# Mutating a nanobody against the lipoprotein VirB7

The target is VirB7, a putative type IV secretion system lipoprotein from the Bacteroidota/Chlorobiota group. Its binding site combines strand residues, including Val24, Tyr25, Ser26 and Arg111, with loops carrying Tyr46 and the stretch from Glu126 to Gly130.

Target sequence: MKRIIPAIFLMLLLTGCSRDLKAVYSNENGSPVKQGGAKPFTFEVYSELEIVKIRTYHWNDGKGSPAGDIILVGADGKERRRWNAEAKTGRNGVASAIWEAETGIILKPGRYSVKTSDDRTWSYNEASLGAGFTSIYTQK

Starting nanobody: QVQLVESGGALVQPGGSLRLSCAASGFTVRLEAMRWYRQAPGKEREWVAGMTPLDGYTSYEDSVKGRFTISRDDARNTVYLQMNSLKPEDTAVYYCNVDILGLYWGQGTQVTVSS

The two are predicted to dock like this:
């Protein structure tokens, strides 16, 4: 049985960028999650910021959720960008429990919200203050 | 430079009250989700209470509901935790928290509930 990591490891060394992601906003936590009505995840940008990935969590009582869209909304309530997310397997092997978008955009200072096309399956809890579990990454 | 400075921790008797303060600088508390956490000896840090930006919706961990109240003073850029009906199991270091390009924590303030 052979491990198949050499090419992936080499690519990370050559590109550097995928290995160096930093979560700059995240409301994920270890408390039990709920579904059925997550609120948007709102955050403030204080200086120009490039974001390269947004991840949302959709455990949905162990069923996952087929990937839909991840949507970035400005302070005026208008959609800035929409991405078709890629589904990923969650920590406990739950298929499609994670949605990810490669964003590659620069945000100006201001308030933003992340929404998903399926807030019914978007995980949240009281520690996330009712907002869906979201992680936003920059390169570094 | 984001900074959080907690204060107000003390030794109190069971049934007593304390108000913790979290003085913030480098950002506007009204615009951020603000949270209190606590860590008892030998345990993991656990979430206690939080407040949403702007509209100030509050949420609490089950064991403190009805006893603890999070609030903020926008003019002083300060968040509070009013703790009433304190119990020995509330003994912990209490931390204020914000997430702005990464998690920031204060130094913590010790609350000890003991006879």
């Amino acid at each position: 049985m052979k491990r198949i990591i050499p090419a992936i490891f080499l690519m990370l060394l050559l590109t550097g960028c995928s290995r160096d992601l930093k979560a700059v906003y995240s409301n994920e936590n270890g408390s039990p999650v709920k579904q059925g009505g997550a609120k948007p995840f709102t955050f403030e940008v204080y200086s120009e910021l490039e974001i390269v990935k947004i991840r949302t969590y959709h455990w949905n009582d162990g069923k996952g959720s087929p990937a839909g869209d991840i949507i970035l909304v400005g302070a005026d309530g208008k959609e800035r960008r929409r991405w078709n997310a890629e589904a990923k397997t969650g920590r406990n092997g739950v298929a499609s429990a994670i949605w990810e978008a490669e964003t590659g955009i620069i945000l100006k200072p201001g308030r933003y919200s992340v929404k998903t096309s399926d807030d019914r399956t978007w995980s949240y809890n009281e520690a996330s203050l009712g907002a869906g579990f979201t992680s936003i990454y920059t390169q570094k | 430079q984001v900074q959080l400075v907690e204060s107000g921790g003390a030794l109190v008797q069971p049934g007593g009250s304390l108000r913790l303060s979290c003085a913030a600088s480098g950002f506007t508390v009204r615009l951020e989700a603000m949270r209190w956490y606590r860590q008892a000896p030998g345990k993991e840090r656990e979430w206690v209470a939080g407040m949403t930006p702007l509209d100030g919706y509050t949420s609490y961990e089950d064991s403190v509901k009805g006893r603890f109240t999070i609030s903020r003073d926008d003019a002083r850029n300060t968040v509070y935790l009013q703790m009433n009906s304190l119990k020995p199991e509330d003994t912990a270091v209490y931390y204020c928290n914000v997430d702005i390009l990464g998690l920031y924590w204060g130094q913590g303030t010790q609350v000890t509930v003991s006879s």

Both chains are numbered sequentially, without an antibody numbering scheme. All structures and binding outcomes here are computed, so they are plausible estimates and not measurements.

The nanobody's CDR1 loop hydrogen-bonds through Glu32 to target Tyr46 and through Arg35 to the backbone of target Ala127. CDR2 meets target Arg111, Glu126 and Leu129, while CDR3 lies against target Val24 to Ser26 and Tyr46. Each mutant is built on, and compared with, the best design so far, called the baseline.

## Pro53Gln

Pro53Gln appears to leave predicted binding about the same. The CDR2 proline only grazes target Arg111, whereas glutamine reaches target Thr42 and hydrogen-bonds to its backbone. The added contact brings no evident benefit, and proline stays.

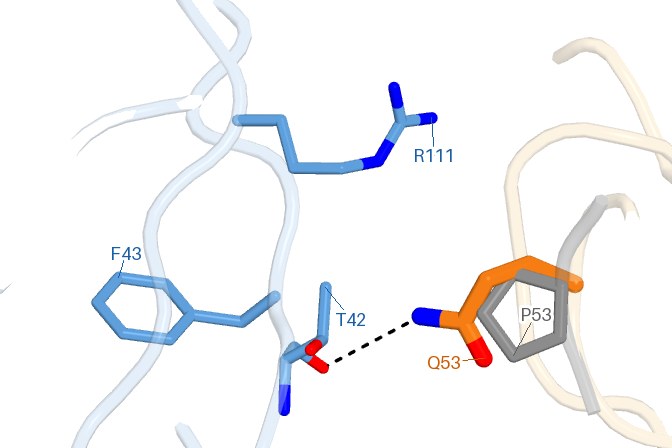
Pro53Gln near target Thr42, Phe43 and Arg111, with the old side chain gray, the new one orange and target residues blue. Here and below, any dashes link polar atoms that lie close in one sampled model; the text goes by what most predictions agree on, which may be fewer bonds.

## Ala33Met

The prediction for Ala33Met is that binding falls sharply. This CDR1 alanine lightly touches target Leu129, and with methionine the nanobody has no reliable placement on the target. There may be too little room for a long side chain, and alanine is retained.

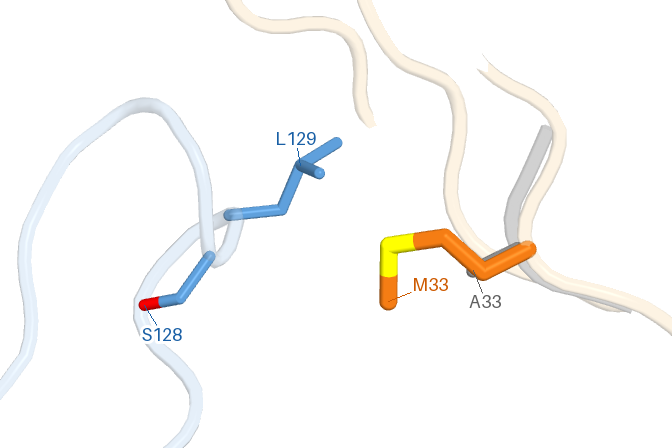
Ala33Met beside target Ser128 and Leu129.

## Pro53Gly

Relative to the baseline, the predicted outcome for Pro53Gly is a gain. Like proline, glycine scarcely meets target Arg111, but nanobody Tyr57 and Ser59 now rest against target Leu129. A more flexible backbone may let CDR2 settle closer. This mutant becomes the baseline.

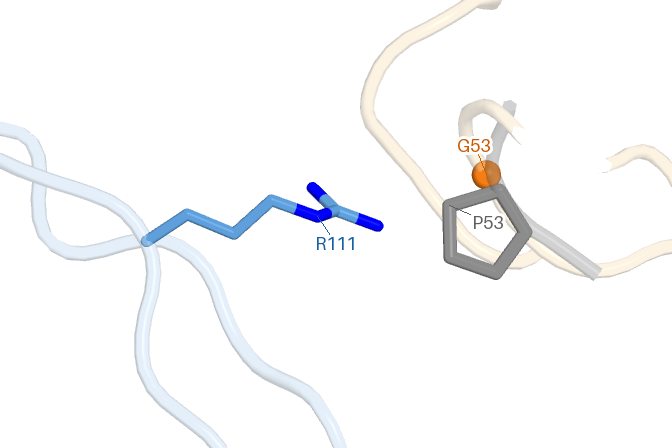
Pro53Gly near target Arg111.

## Glu32Gln

Glu32Gln appears to impair predicted binding severely. The CDR1 glutamate lies against target Tyr46 and hydrogen-bonds to it, while the glutamine mutant has no dependable bound structure. The side chains are similar in size, which suggests that the charged carboxylate, a stronger hydrogen-bond acceptor, matters. Glutamate stays.

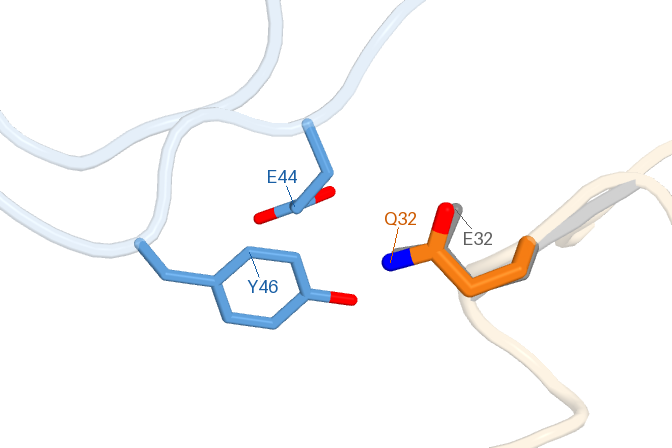
Glu32Gln near target Glu44 and Tyr46, with the mutant overlaid on the earlier design's pose.

## Leu54Gln and Leu103Ile

For Leu54Gln with Leu103Ile, predicted binding is down. Glutamine keeps the leucine's contact between CDR2 and target Arg111, and neither residue at CDR3 position 103 steadily touches the target. However, nanobody Tyr57 and Ser59 leave target Leu129, and Ser59 loses its bond to the backbone of target Glu126. Either mutation could be responsible, and neither is kept.

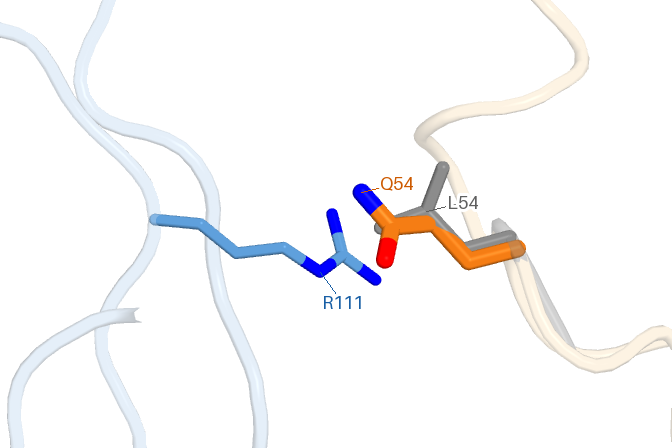
Leu54Gln beside target Arg111.

## Glu32Gln and Thr52Ala

The computed outcome for Glu32Gln with Thr52Ala is a large loss. In the baseline, Glu32 bonds to target Tyr46 and CDR2's Thr52 sits against target Leu129; the mutant cannot be placed with confidence. Glu32Gln does comparable harm alone, so the effect of alanine is unknown. Both are discarded.

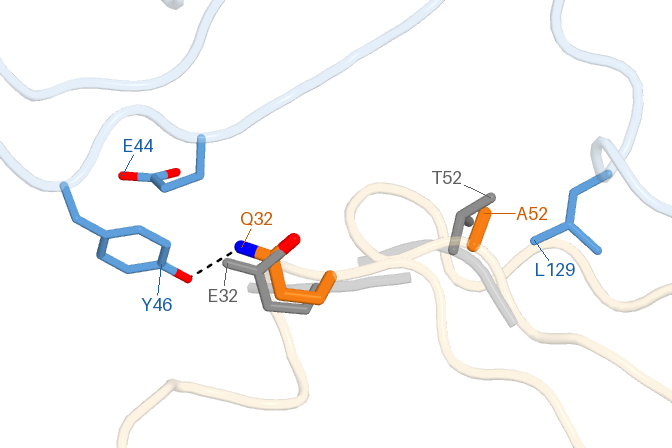
Glu32Gln and Thr52Ala with target Glu44, Tyr46 and Leu129.

## Leu101Phe

Leu101Phe appears to weaken predicted binding greatly. Both side chains nestle among target Val24, Tyr25 and Leu49, and the phenylalanine's backbone hydrogen-bonds to that of Val24. Away from this CDR3 position, though, nanobody Ser59 loses its bonds to target Glu126 and Tyr57 leaves target Leu129. The larger ring may shift the whole nanobody, so that a good local fit costs contacts elsewhere. Leucine remains.

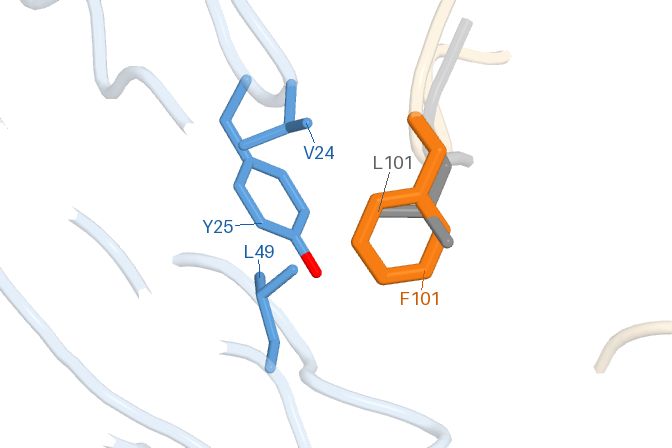
Leu101Phe among target Val24, Tyr25 and Leu49.

## Gly53Glu

The forecast for Gly53Glu is a steep drop in binding. Where glycine hardly touches the target, glutamate contacts target Thr42 and forms a salt bridge with target Arg111. Yet the contacts of nanobody Tyr57 and Ser59 with target Leu129 disappear. Together with the proline and glutamine versions, this suggests that loop shape counts for more here than side-chain contacts. Glycine stays.

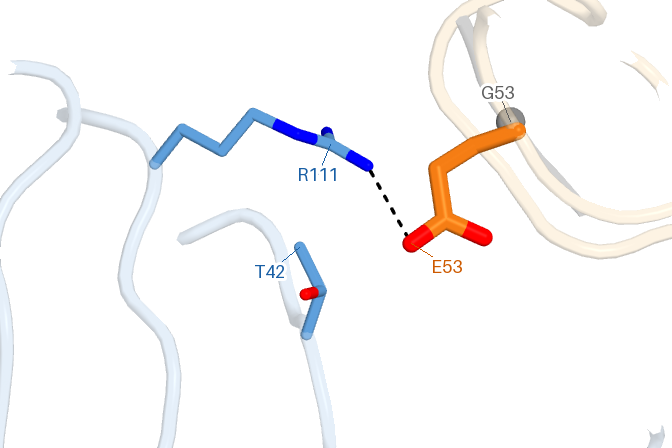
Gly53Glu near target Thr42 and Arg111.

## Thr52Tyr and Ser59Asp

Against the baseline, Thr52Tyr with Ser59Asp is predicted to be a heavy loss. Both original CDR2 residues touch target Leu129, and Ser59 hydrogen-bonds to the side chain and backbone of target Glu126. No convincing complex emerges for the mutant. Tyrosine may crowd Leu129, or aspartate may repel Glu126, but the effects cannot be separated. Neither is kept.

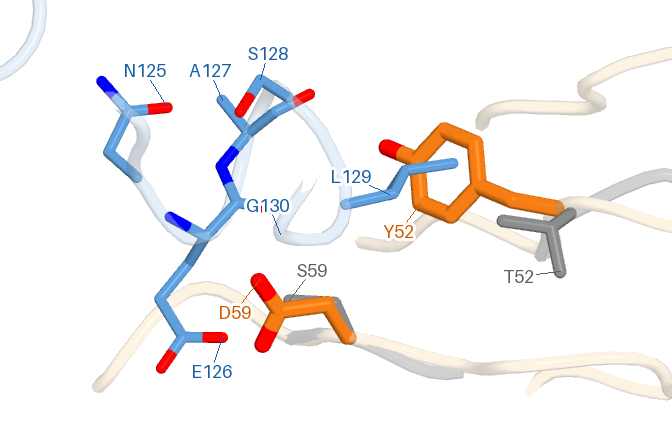
Thr52Tyr and Ser59Asp by target Asn125 to Gly130, with the mutant overlaid on the earlier design's pose.

## Thr52Val

Thr52Val appears to damage predicted binding badly. Valine is nearly the shape of threonine and might be expected to suit target Leu129, yet the mutant's placement is uncertain. The contacts do not explain this, although the threonine hydroxyl might support CDR2 itself. Threonine is retained.

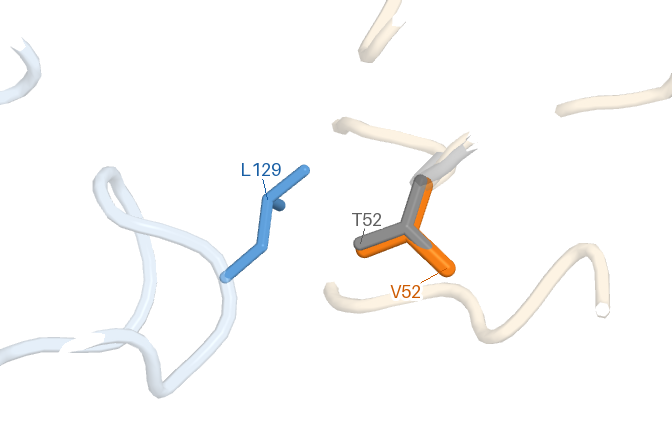
Thr52Val beside target Leu129.

## Glu32Gln and Leu103Met

The prediction for Glu32Gln with Leu103Met is far weaker binding. The carboxylate that bonds to target Tyr46 is again removed, and again no reliable complex results. Leu103 has no steady target contact, and methionine evidently offers no rescue. The baseline stands.

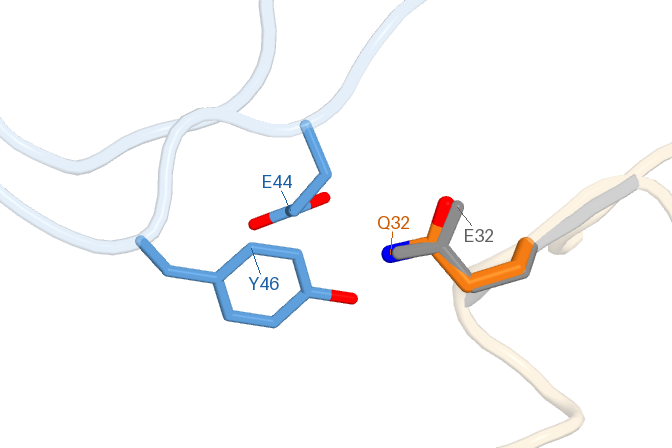
Glu32Gln near target Glu44 and Tyr46, with the mutant superimposed on the earlier design's pose.

## Asp99Leu

The modelled outcome for Asp99Leu is a loss. In this baseline the CDR3 aspartate only brushes target Val24, Tyr25 and Ser26, whereas leucine presses against target Ser26 and Asn27. Meanwhile nanobody Arg35 and Tyr57 lose contact with target Leu129, and Ser59 loses its bond to the backbone of target Glu126. Hydrophobic bulk beside polar residues seems a poor exchange, and aspartate stays.

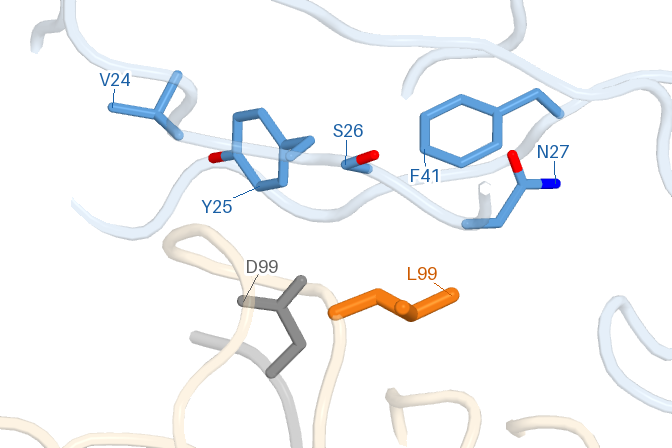
Asp99Leu near target Val24 to Asn27 and Phe41.

## Tyr57Phe

Tyr57Phe appears to have little effect on predicted binding. Without its hydroxyl, this CDR2 ring still lies against target Leu129 and also meets target Lys39. The hydroxyl seems dispensable, but the baseline is unchanged.

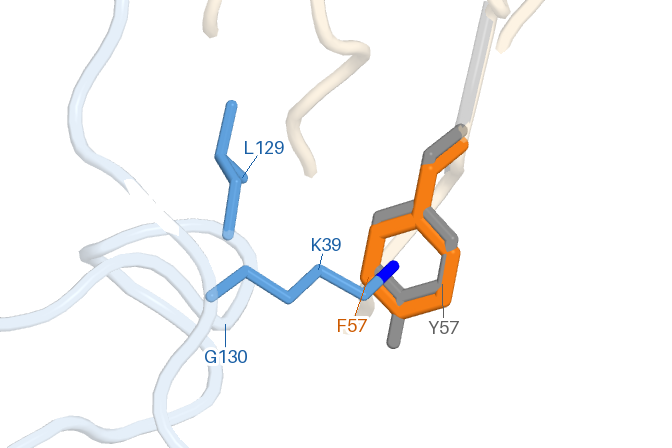
Tyr57Phe with target Lys39, Leu129 and Gly130.

## Gly102Glu

For Gly102Glu, predicted binding is up substantially. The CDR3 glycine skims target Val24, and glutamate adds only a faint contact with target Lys22. Attraction to the lysine's positive charge may help, as may a stiffer loop, but such light contacts do not explain the size of the gain. This mutant becomes the baseline.

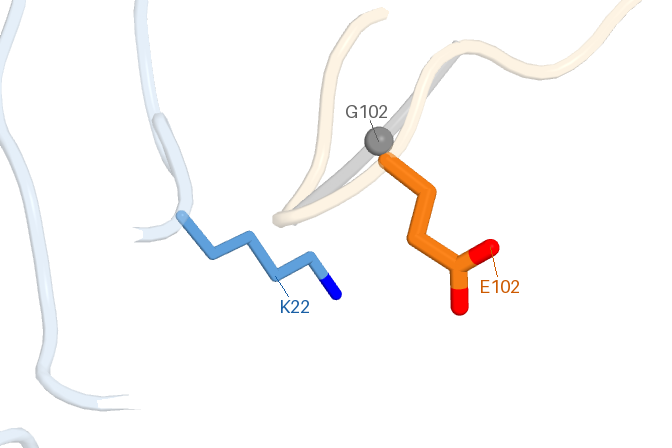
Gly102Glu near target Lys22.

## Tyr57Ile and Ser59Tyr

Compared with the baseline, the predicted outcome for Tyr57Ile with Ser59Tyr is a gain. Position 57 gives up target Leu129 and only grazes target Lys39. At position 59, the serine's bonds to target Glu126 give way to a tyrosine that covers target Glu126, Leu129 and Gly130 and hydrogen-bonds to Lys39 and the Leu129 backbone.

Elsewhere, nanobody Lys65 loses a salt bridge to target Glu126, and Asp99 and Leu101 lose bonds to the backbone of target Ser26 and Val24, respectively. The tyrosine's broad contact plausibly outweighs these losses, though neither mutation is tested alone. Both are kept.

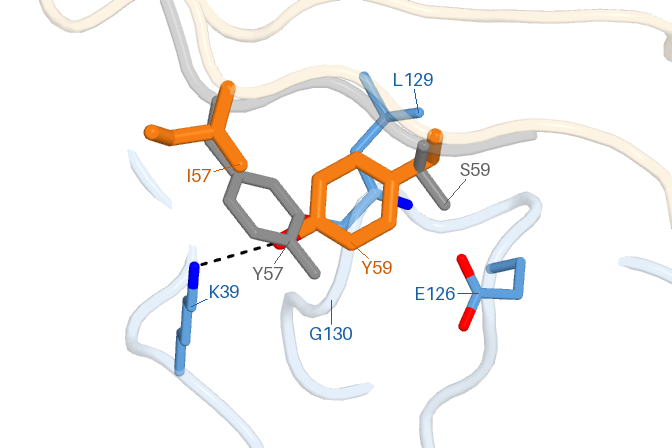
Tyr57Ile and Ser59Tyr with target Lys39, Glu126, Leu129 and Gly130.

## What the target favors

The best design combines Pro53Gly, Tyr57Ile, Ser59Tyr and Gly102Glu. It is predicted to bind far better than the starting nanobody, with a confidently modelled interface.

Final nanobody: QVQLVESGGALVQPGGSLRLSCAASGFTVRLEAMRWYRQAPGKEREWVAGMTGLDGITYYEDSVKGRFTISRDDARNTVYLQMNSLKPEDTAVYYCNVDILELYWGQGTQVTVSS

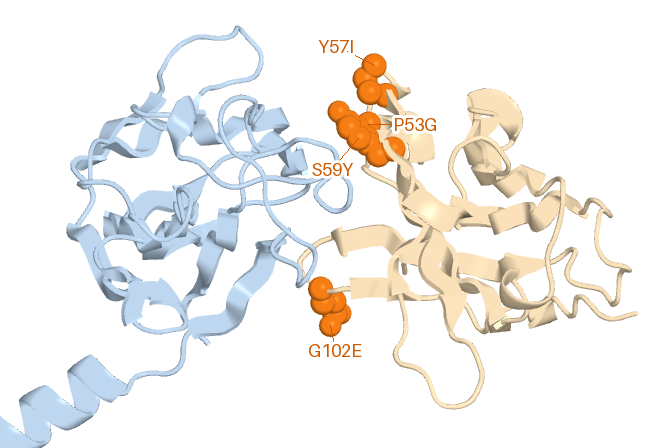
The final complex, with the target pale blue, the nanobody pale orange and side chains that differ from the start as orange spheres.

At target Tyr46, the predictions favor the carboxylate of nanobody Glu32, with Ile100 alongside. Around target Glu126 to Gly130, they favor small Ala33 and Thr52, and aromatic Tyr59 paired with Ile57. Nanobody Arg35 and framework Trp47 also hold this loop, although neither is varied. Leu54 rests against target Arg111, next to a flexible Gly53. Along the target strand, the preference is for Leu101 against Val24, Tyr25 and Leu49, polar Asp99, and acidic Glu102 near Lys22.

The predictions disfavor glutamine at nanobody position 32, methionine at 33, valine at 52, glutamate at 53, leucine at 99 and phenylalanine at 101. Above all, they argue against buying a local contact at the cost of the fit around target Glu126 and Leu129.